The target was a bacterial multi-ubiquitin domain-containing protein, possibly represented here by just one of its domains. The site consisted of strands and loops centered on a strongly acidic stretch, with hydrophobic and basic side chains nearby. All structures and outcomes described here were computed, and no affinity was measured.

The target sequence was: MAVEKDIEVEVWVNDKPVVLRGVRQTGASIKQAAITEGVRIDEDFVLSIELGGGRTKLVGDDDEVVVRAGERFLAIENDDNS

The binder was an antibody Fv that began as: VH: QVQLVQSGAEVKKPGSSVKVSCKASGGRFSSIQLSWVRQAPGQGLEWMGWIQPALGTTNYAQKFQGRVIITADESSNTAYMELNSLKSEDTAVYYCAKRHRAIDTEIGDVVTYYIDIWGQGTMVTVSS VL: DIVLTQTPLSLPVSLGDQASISCRSSQSLLDDDGDSNLHWYLQKPGQSPKLLIYKTIDRFSGVPDRFSGSGSGTDFTLKISRVEAEDLGVYFCSQESDDVPLTFGAGTKLELK

Computed backbone of the complex, before any changes:
């Protein structure tokens, strides 16, 4: 397979395209990439991956995620964390 | 880098309790999951339980159910393990350890857990 | 609970030897991805355990390539191609999942002859 960090993967964060470098990501790195690309979030937002059937799964800052192109994430401000 | 620093060694009498602390730094404490594992002198490793501090949820090993209490204080980034009704066989080094989680997005759940970071250990000696 | 059986319990070596440590699981450790959730730790004398290999074959950051893991399902092997002094200590296999308590093998002490 190609070297992981040379692979660019496009995902969606709050319906905006975000390009990730490498397939191995964490909740923190996905949020940081989104912030860098101008999505209006910060590092304290709660990240979830959107799954089929209206389900979501929380992705913690330290949780590892192997991302695939077109995957959709939702980042929501956490009132308890603000 | 997450780091785990534990409280110092303790000497206890049978029937008493011990409370070991584990301070986490270098990461967001609310997103960290911590296990407690002990090791009697010259012996193997024995899991005691884990805590997910953000949710306050715990899971205790059956052997320790009713004797162990695992808690967390988010304001100090510190987890605690309390073991009650101590016996001489509870003499051991007690470790806190960070659970790593990997999520598979097609499955929609965590598929892998392993410990990636260990505290330095706390020796607890139970003697009369 | 899942029982992990390590062999041998003691493995005397000379520096430069190849070493091989076995871990057998009482139940399959395959996940839905087809990976096996068997991990290896090294505890050097006087130290905390440290992760060497996770998911059977993946070396943790900073682990030399003389360490390799293999196996699938229930039978697993850790190999050290050329033992160095820093490799001495006790090796543990482990497994953990959401529904199954974390368990460890009894350990294999790698020590000088």
């Amino acid at each position: 397979m190609a070297v992981e960090k040379d692979i660019e993967v496009e995902v969606w964060v709050n319906d905006k395209p975000v390009v990730l470098r490498g397939v191995r990501q964490t909740g923190a790195s996905i949020k940081q990439a989104a912030i860098t690309e101008g999505v209006r979030i910060d590092e304290d937002f709660v990240l979830s991956i959107e799954l089929g059937g209206g389900r979501t799964k929380l992705v913690g800052d330290d949780d590892e995620v192997v991302v695939r192109a077109g995957e959709r994430f939702l980042a929501i401000e956490n009132d308890d964390n603000s | 880098q997450v780091q785990l620093v534990q409280s110092g060694a303790e000497v206890k009498k049978p029937g008493s309790s011990v409370k070991v602390s584990c301070k986490a730094s270098g990461g967001r404490f609310s997103s960290i999951q911590l296990s407690w594992v002990r090791q009697a002198p010259g012996q193997g490793l024995e899991w005691m339980g884990w805590i997910q501090p953000a949710l306050g949820t715990t899971n205790y090993a059956q052997k320790f159910q009713g004797r162990v209490i695992i808690t967390a204080d988010e304001s100090s980034n510190t987890a605690y393990m309390e073991l009650n009704s101590l016996k001489s066989e509870d003499t051991a080094v007690y470790y806190c350890a960070k659970r790593h989680r990997a999520i598979d997005t097609e499955i929609g759940d965590v598929v892998t857990y392993y410990i990636d970071i260990w505290g330095q250990g706390t020796m607890v000696t139970v003697s009369s | 609970d899942i029982v992990l059986t390590q062999t041998p319990l003691s493995l005397p070596v000379s520096l430069g030897d190849q070493a091989s440590i076995s871990c057998r699981s009482s139940q399959s450790l395959l996940d839905d991805d087809g990976d096996s959730n068997l991990h290896w730790y090294l505890q050097k004398p006087g130290q905390s355990p440290k992760l060497l290999i996770y998911k059977t074959i993946d070396r943790f950051s900073g682990v030399p390539d003389r360490f390799s893991g293999s196996g699938s399902g229930t039978d697993f092997t850790l190999k050290i191609s050329r033992v160095e002094a820093e490799d001495l200590g006790v090796y543990f296999c482990s497994q953990e999942s959401d529904d199954v308590p974390l368990t460890f093998g009894a350990g294999t002490k790698l020590e000088l002859k």

Binder residues are marked HC for heavy chain or LC for light chain, and unmarked residues belong to the target. Numbering runs sequentially along each chain and follows no antibody scheme.

In the starting model, CDR-H3 made most of the contacts. The backbones of HC R101 and HC I103 hydrogen-bonded to the backbone of E64, and the loop's side chains reached D62, D63, K57 and R68, among others. From CDR-H1, HC R28 formed a salt bridge with D61. Each candidate was built on the best design so far, called the template, and compared with it.

The first candidate was HC T105->K. This CDR-H3 threonine lay against I49 and E71 and hydrogen-bonded to R68 and E71. The model expected binding to fall. It could not place the variant reliably, so no new contacts could be read. Lysine might have paired with E71, but it was probably too long for a spot that suited a short hydroxyl-bearing side chain, and it brought positive charge toward R68.

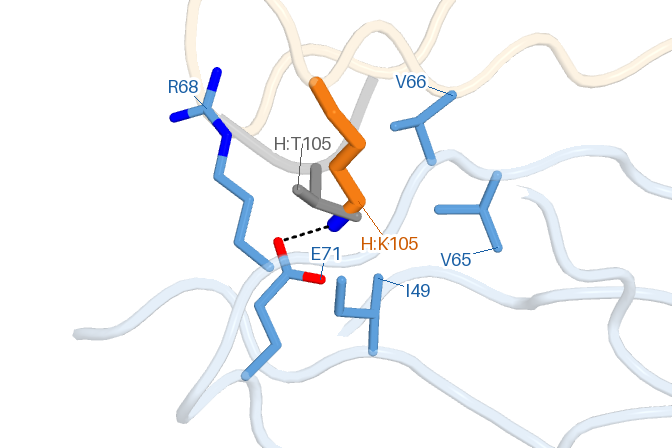
HC T105->K near I49, V66, R68 and E71, with the old side chain in gray, the new one in orange and target residues in blue. Only one of the repeated predictions is pictured each time, with dashes for its possible hydrogen bonds; some don't hold up in repeat predictions, and the text doesn't count them.

Next came HC S31->G + HC I103->S. The serine, in CDR-H1, only grazed D61 and D62, whereas the isoleucine rested on V59 and D63 while bonding to the backbone of E64. This variant was predicted to be far less able to bind the target, and its position on the site was uncertain. Serine at HC 103 gave up hydrophobic bulk, and glycine may have loosened CDR-H1, but the two effects could not be separated.

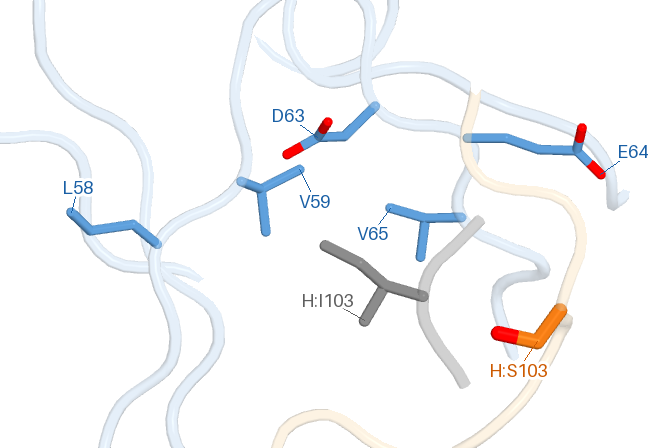
HC I103->S, laid onto the template's pose, beside V59, D63 and E64.

HC S31->F put an aromatic ring in place of the serine that brushed D61 and D62. The modelled complex appeared less stable than the template's. No dependable binding geometry emerged. A large nonpolar ring may have crowded this polar edge, shielding carboxylates from water without offering them a hydrogen bond.

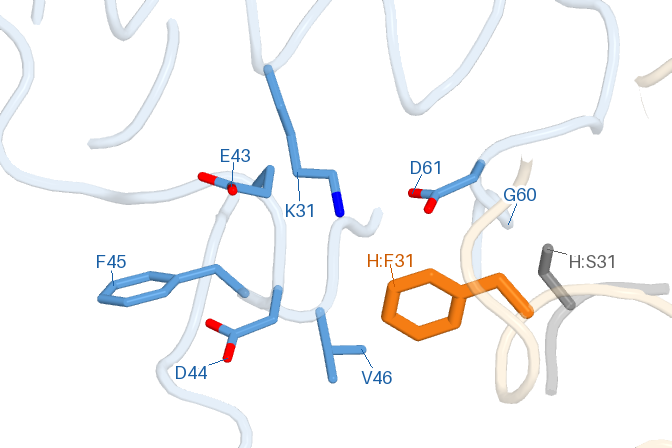
HC S31->F among E43, D44, F45, G60 and D61.

HC H100->E replaced the CDR-H3 histidine that hydrogen-bonded to E64. The variant was predicted to bind far more weakly than the template and could not be docked with confidence. The likely cause was electrostatic: histidine can donate a hydrogen bond to a carboxylate, whereas glutamate would face the negative charges of D62, D63 and E64.

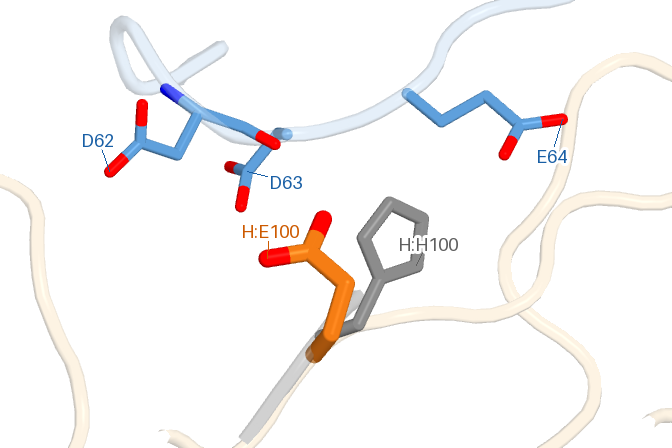
HC H100->E, laid onto the template's pose, next to D62, D63 and E64.

HC T105->E tried a negative charge in place of the threonine that touched I49 and bonded to R68 and E71. Binding was expected to decline, and the model gave no trustworthy placement. Both lysine and glutamate had now scored below threonine, so the sign of the charge seemed not to be the issue. With R68 and E71 side by side, either charge would meet a like one, and a compact neutral residue probably fitted best.

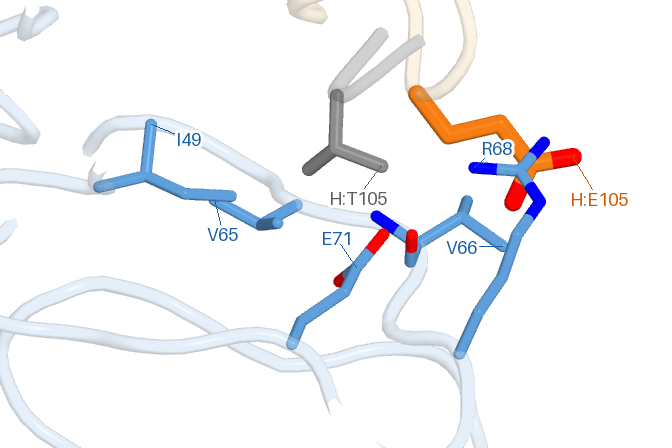
HC T105->E, laid onto the template's pose, near I49, R68 and E71.

HC I103->W enlarged the side chain that sat against V59 and D63, at a position whose backbone paired with E64. The variant was computed to be less able to bind, and its contacts were unresolved. Tryptophan is also hydrophobic, so shape was the likelier problem. Its broad ring may have kept the two backbones from approaching properly.

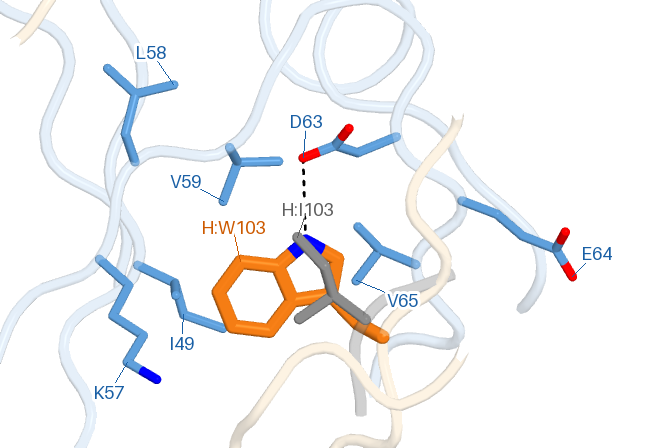
HC I103->W with I49, K57, V59, D63 and E64.

HC S31->D placed a carboxylate where serine had made glancing contact with D61 and D62. The predicted complex appeared less stable than the template's, with no well-defined arrangement. Repulsion from the neighboring aspartates was a plausible reason. Taken with the phenylalanine result, this suggested that a lightly contacting position could still prefer a small, uncharged residue.

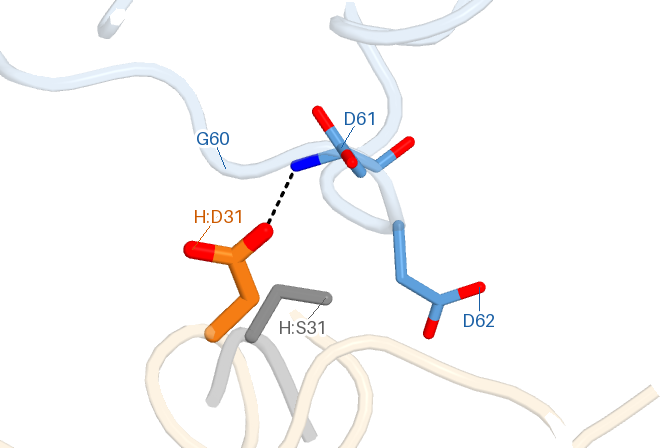
HC S31->D beside G60, D61 and D62.

HC S31->R + HC I103->V changed the same serine near D61 and D62 and shortened the isoleucine that met V59, D63 and E64. The variant was predicted to bind far more weakly than the template. The model settled on no reliable complex. Arginine's charge suited the acidic patch in principle, but its bulk, the loss of a methyl group at HC 103, or both may have outweighed that.

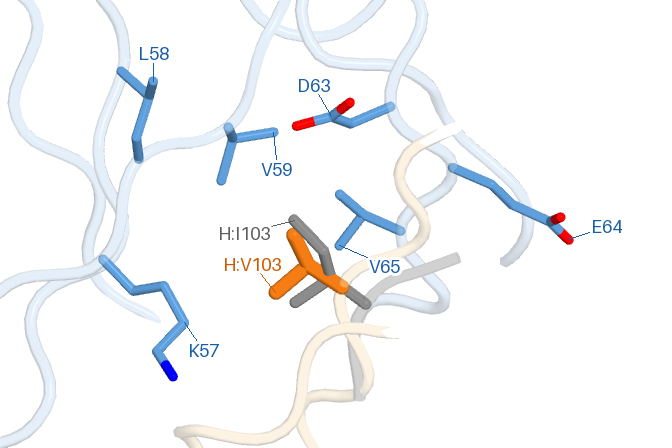
HC I103->V near K57, V59, D63 and E64.

HC A102->V enlarged the alanine that lay against E64, between the CDR-H3 residues bonded to that residue's backbone. The model expected binding to rise sharply, and this candidate became the template. Valine still touched E64, so the gain appeared to come through its neighbors. HC I103 added a backbone hydrogen bond to V66 and HC D104 came to rest on V66, while HC K98 lost its packing with D62 and HC I103 its packing with D63. Beta-branched residues favor an extended backbone, and valine probably helped the loop pair with the target's strand over a longer stretch.

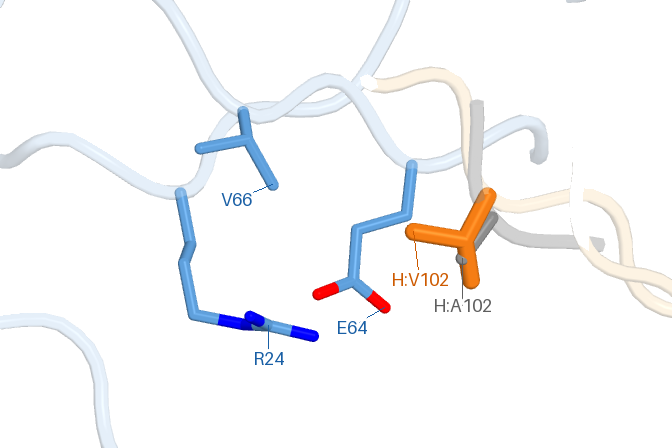
HC A102->V with R24, E64 and V66.

On this template, HC L55->D + HC D104->Y was tried. The leucine, in CDR-H2, had no steady target contact, and the aspartate touched V66 and formed a salt bridge with R68. The variant was predicted to be about as able to bind as the template, and neither swap was kept. HC D55 stayed clear of the target, and HC Y104 kept the V66 contact without the salt bridge. Elsewhere, LC D58 paired with R24 and HC I103 lost touch with V59. The bridge to R68 seemed dispensable, although gains and losses might have cancelled.

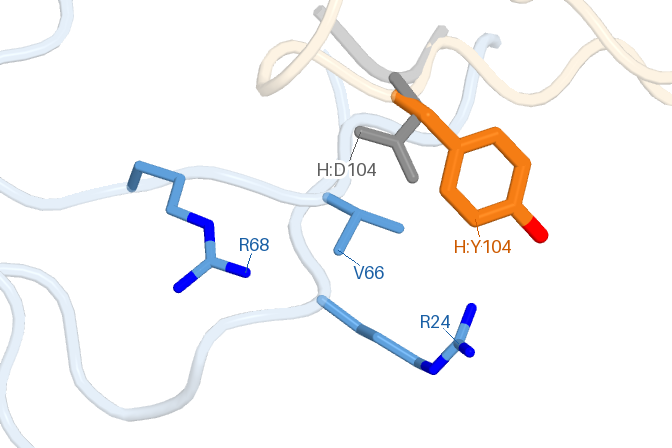
HC D104->Y near R24, V66 and R68.

HC D104->E lengthened the same aspartate, the partner of V66 and R68, by a methylene group. The modelled complex appeared about as stable as the template's, so aspartate stayed. Glutamate also kept the V66 contact and dropped the salt bridge, while HC K98 regained its packing with D62. The position apparently tolerated quite different side chains that could lie against V66.

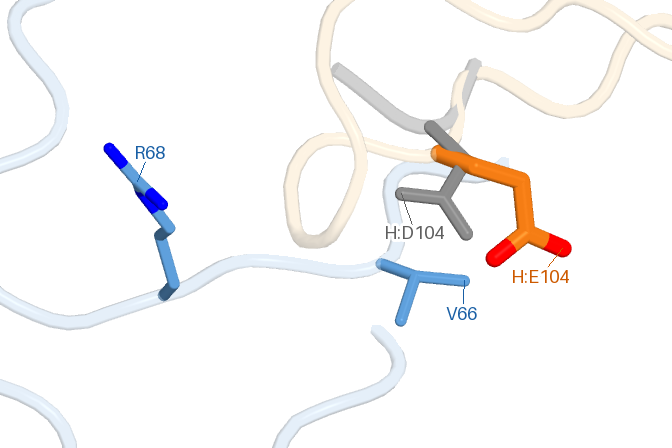
HC D104->E beside V66 and R68.

HC L55->I + HC I103->V combined two conservative swaps. The leucine had no persistent partner, while the isoleucine now lay against K57 and V59 and bonded to the backbones of E64 and V66. The variant was predicted to bind far more weakly than the template, and no credible placement was found. Both candidates containing HC V103 had fared very poorly, which cast suspicion on the shortened side chain. Valine was never tested alone there, however, so the case remained circumstantial.

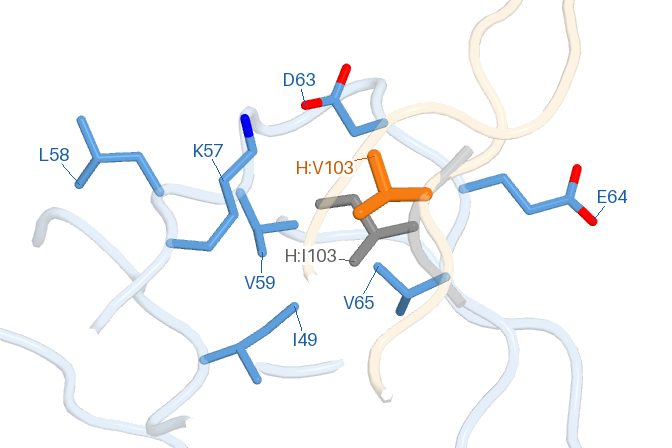
HC I103->V among I49, K57, V59, E64 and V65.

HC R101->N replaced an arginine that lay against D63, formed a salt bridge with it, and hydrogen-bonded to the backbones of L58 and E64. Binding was expected to increase greatly, and the candidate became the new template. Asparagine kept the packing with D63 and the backbone bond to E64, and it hydrogen-bonded to D63 through both side chain and backbone. The binder also shifted on the target: HC R28 met D44, HC H100 met D62 and HC E74 bonded to N78, while HC I103 left V59. A smaller, neutral amide probably let the loop seat more favorably, which could be worth more than the salt bridge.

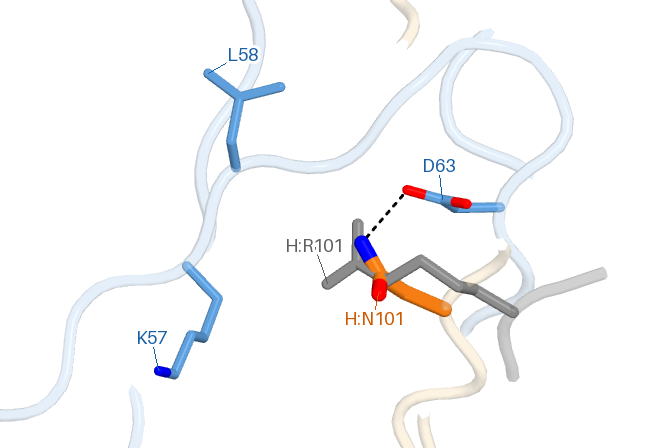
HC R101->N with K57, L58 and D63.

LC D98->E lengthened a CDR-L3 aspartate that formed a salt bridge with K57 in this template. The variant was computed to be about as able to bind, and the swap was not retained. Glutamate lost the bridge and only skimmed R55. Meanwhile, HC R28 gained a salt bridge with E43, moved away from the like charge of K31 and lost its packing with D61. The light-chain bridge either contributed little or was offset by these adjustments.

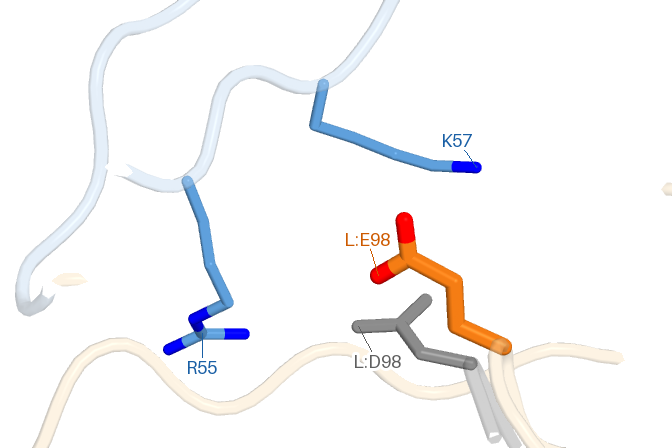
LC D98->E near R55 and K57.

HC N101->Q + HC D109->Y altered two CDR-H3 positions. The asparagine bonded to D63 and the backbone of E64. The aspartate touched L51, hydrogen-bonded with G52 and R55 and formed a salt bridge with R68, but it also lay close to the negative charge of E71. The predicted complex appeared more stable than the template's, and both swaps were carried forward. Glutamine preserved asparagine's contacts and also reached the backbone of L58. Tyrosine gave up the links to G52, R55 and R68, but lay across L51 and E71 and hydrogen-bonded to E71. Elsewhere, HC R28 lost its packing with D61 and HC E74 its bond to N78. Longer reach at HC 101 and relief of repulsion at HC 109 were both plausible benefits, but neither was isolated.

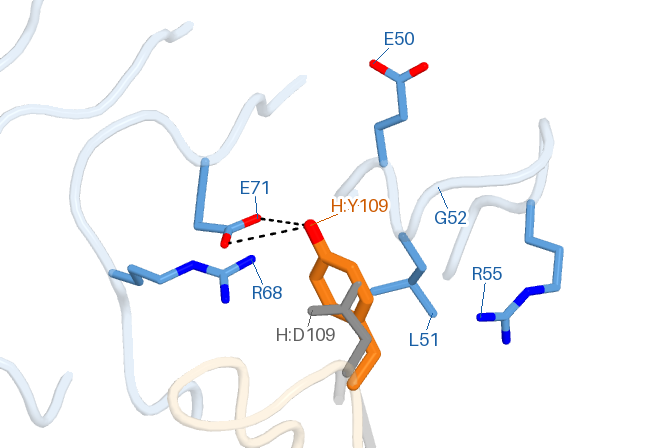
HC D109->Y among L51, G52, R55, R68 and E71.

HC R28->N changed the CDR-H1 arginine that now lay against E43 and D44, bonded to the backbone of E43, and formed salt bridges with D44 and D61. The variant was predicted to bind far more weakly than the template. Asparagine made only faint contact with E43, D44 and D61. The swap that had helped at HC 101 evidently did not transfer, probably because this acidic cluster called for both length and positive charge.

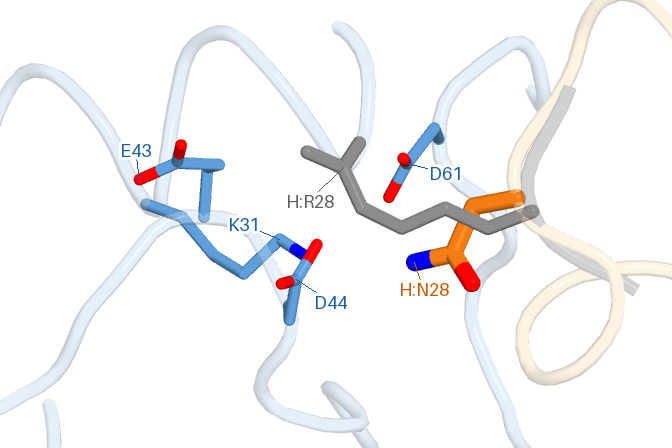
HC R28->N with K31, E43, D44 and D61.

HC R28->T put a short hydroxyl-bearing residue in place of the same arginine, the partner of E43, D44 and D61. The model expected binding to drop steeply and could not position the variant with any certainty. Like asparagine, threonine presumably could neither span the cluster nor balance its charge, so arginine stayed.

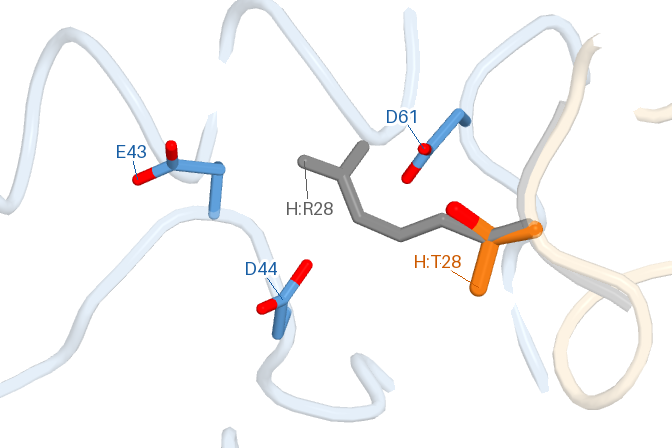
HC R28->T, laid onto the template's pose, near E43, D44 and D61.

The best design overall was therefore the template produced by HC N101->Q + HC D109->Y. It differed from the start by HC R101->Q + HC A102->V + HC D109->Y, had a confidently modelled interface, and was predicted to bind far better than the starting antibody.

Its sequence was: VH: QVQLVQSGAEVKKPGSSVKVSCKASGGRFSSIQLSWVRQAPGQGLEWMGWIQPALGTTNYAQKFQGRVIITADESSNTAYMELNSLKSEDTAVYYCAKRHQVIDTEIGYVVTYYIDIWGQGTMVTVSS VL: DIVLTQTPLSLPVSLGDQASISCRSSQSLLDDDGDSNLHWYLQKPGQSPKLLIYKTIDRFSGVPDRFSGSGSGTDFTLKISRVEAEDLGVYFCSQESDDVPLTFGAGTKLELK

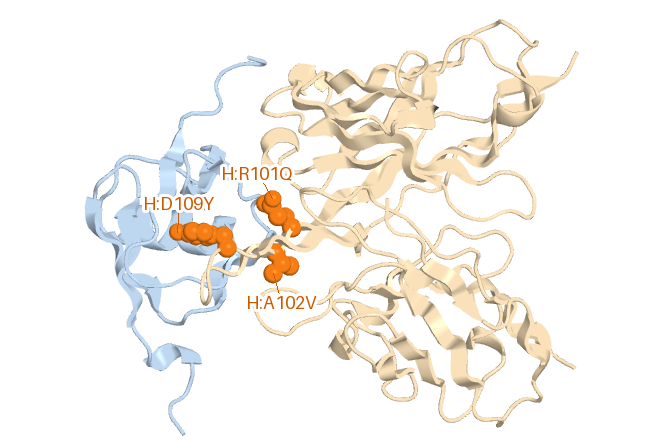
The whole final complex, with the target in pale blue, the binder in pale orange and the side chains that differ from the start as orange spheres.

The predictions favored a binder whose CDR-H3 ran alongside the target's strand, with the backbones of HC Q101, HC I103 and HC T105 bonding to E64 and V66. The preferred side chains were histidine at HC 100 to bond with E64, a neutral amide at HC 101 for D63, valine at HC 102, isoleucine at HC 103 and compact threonine at HC 105. Tyrosine at HC 109 fitted against L51 and E71, though its benefit was seen only together with HC Q101. In CDR-H1, the model favored arginine at HC 28 for the cluster of E43, D44 and D61, and small, neutral serine at HC 31. HC 104 and LC 98 were more forgiving, and their salt bridges appeared optional.

The predictions argued against acidic residues facing D61 through E64, short neutral residues at HC 28, long charged ones at HC 105, and bulky rings at HC 31 or HC 103. Shrinking HC 103 also looked risky, although it was only tested alongside other swaps. Across this acidic site, positive charge was favored selectively, and along the strand, backbone pairing and side-chain fit appeared to matter more.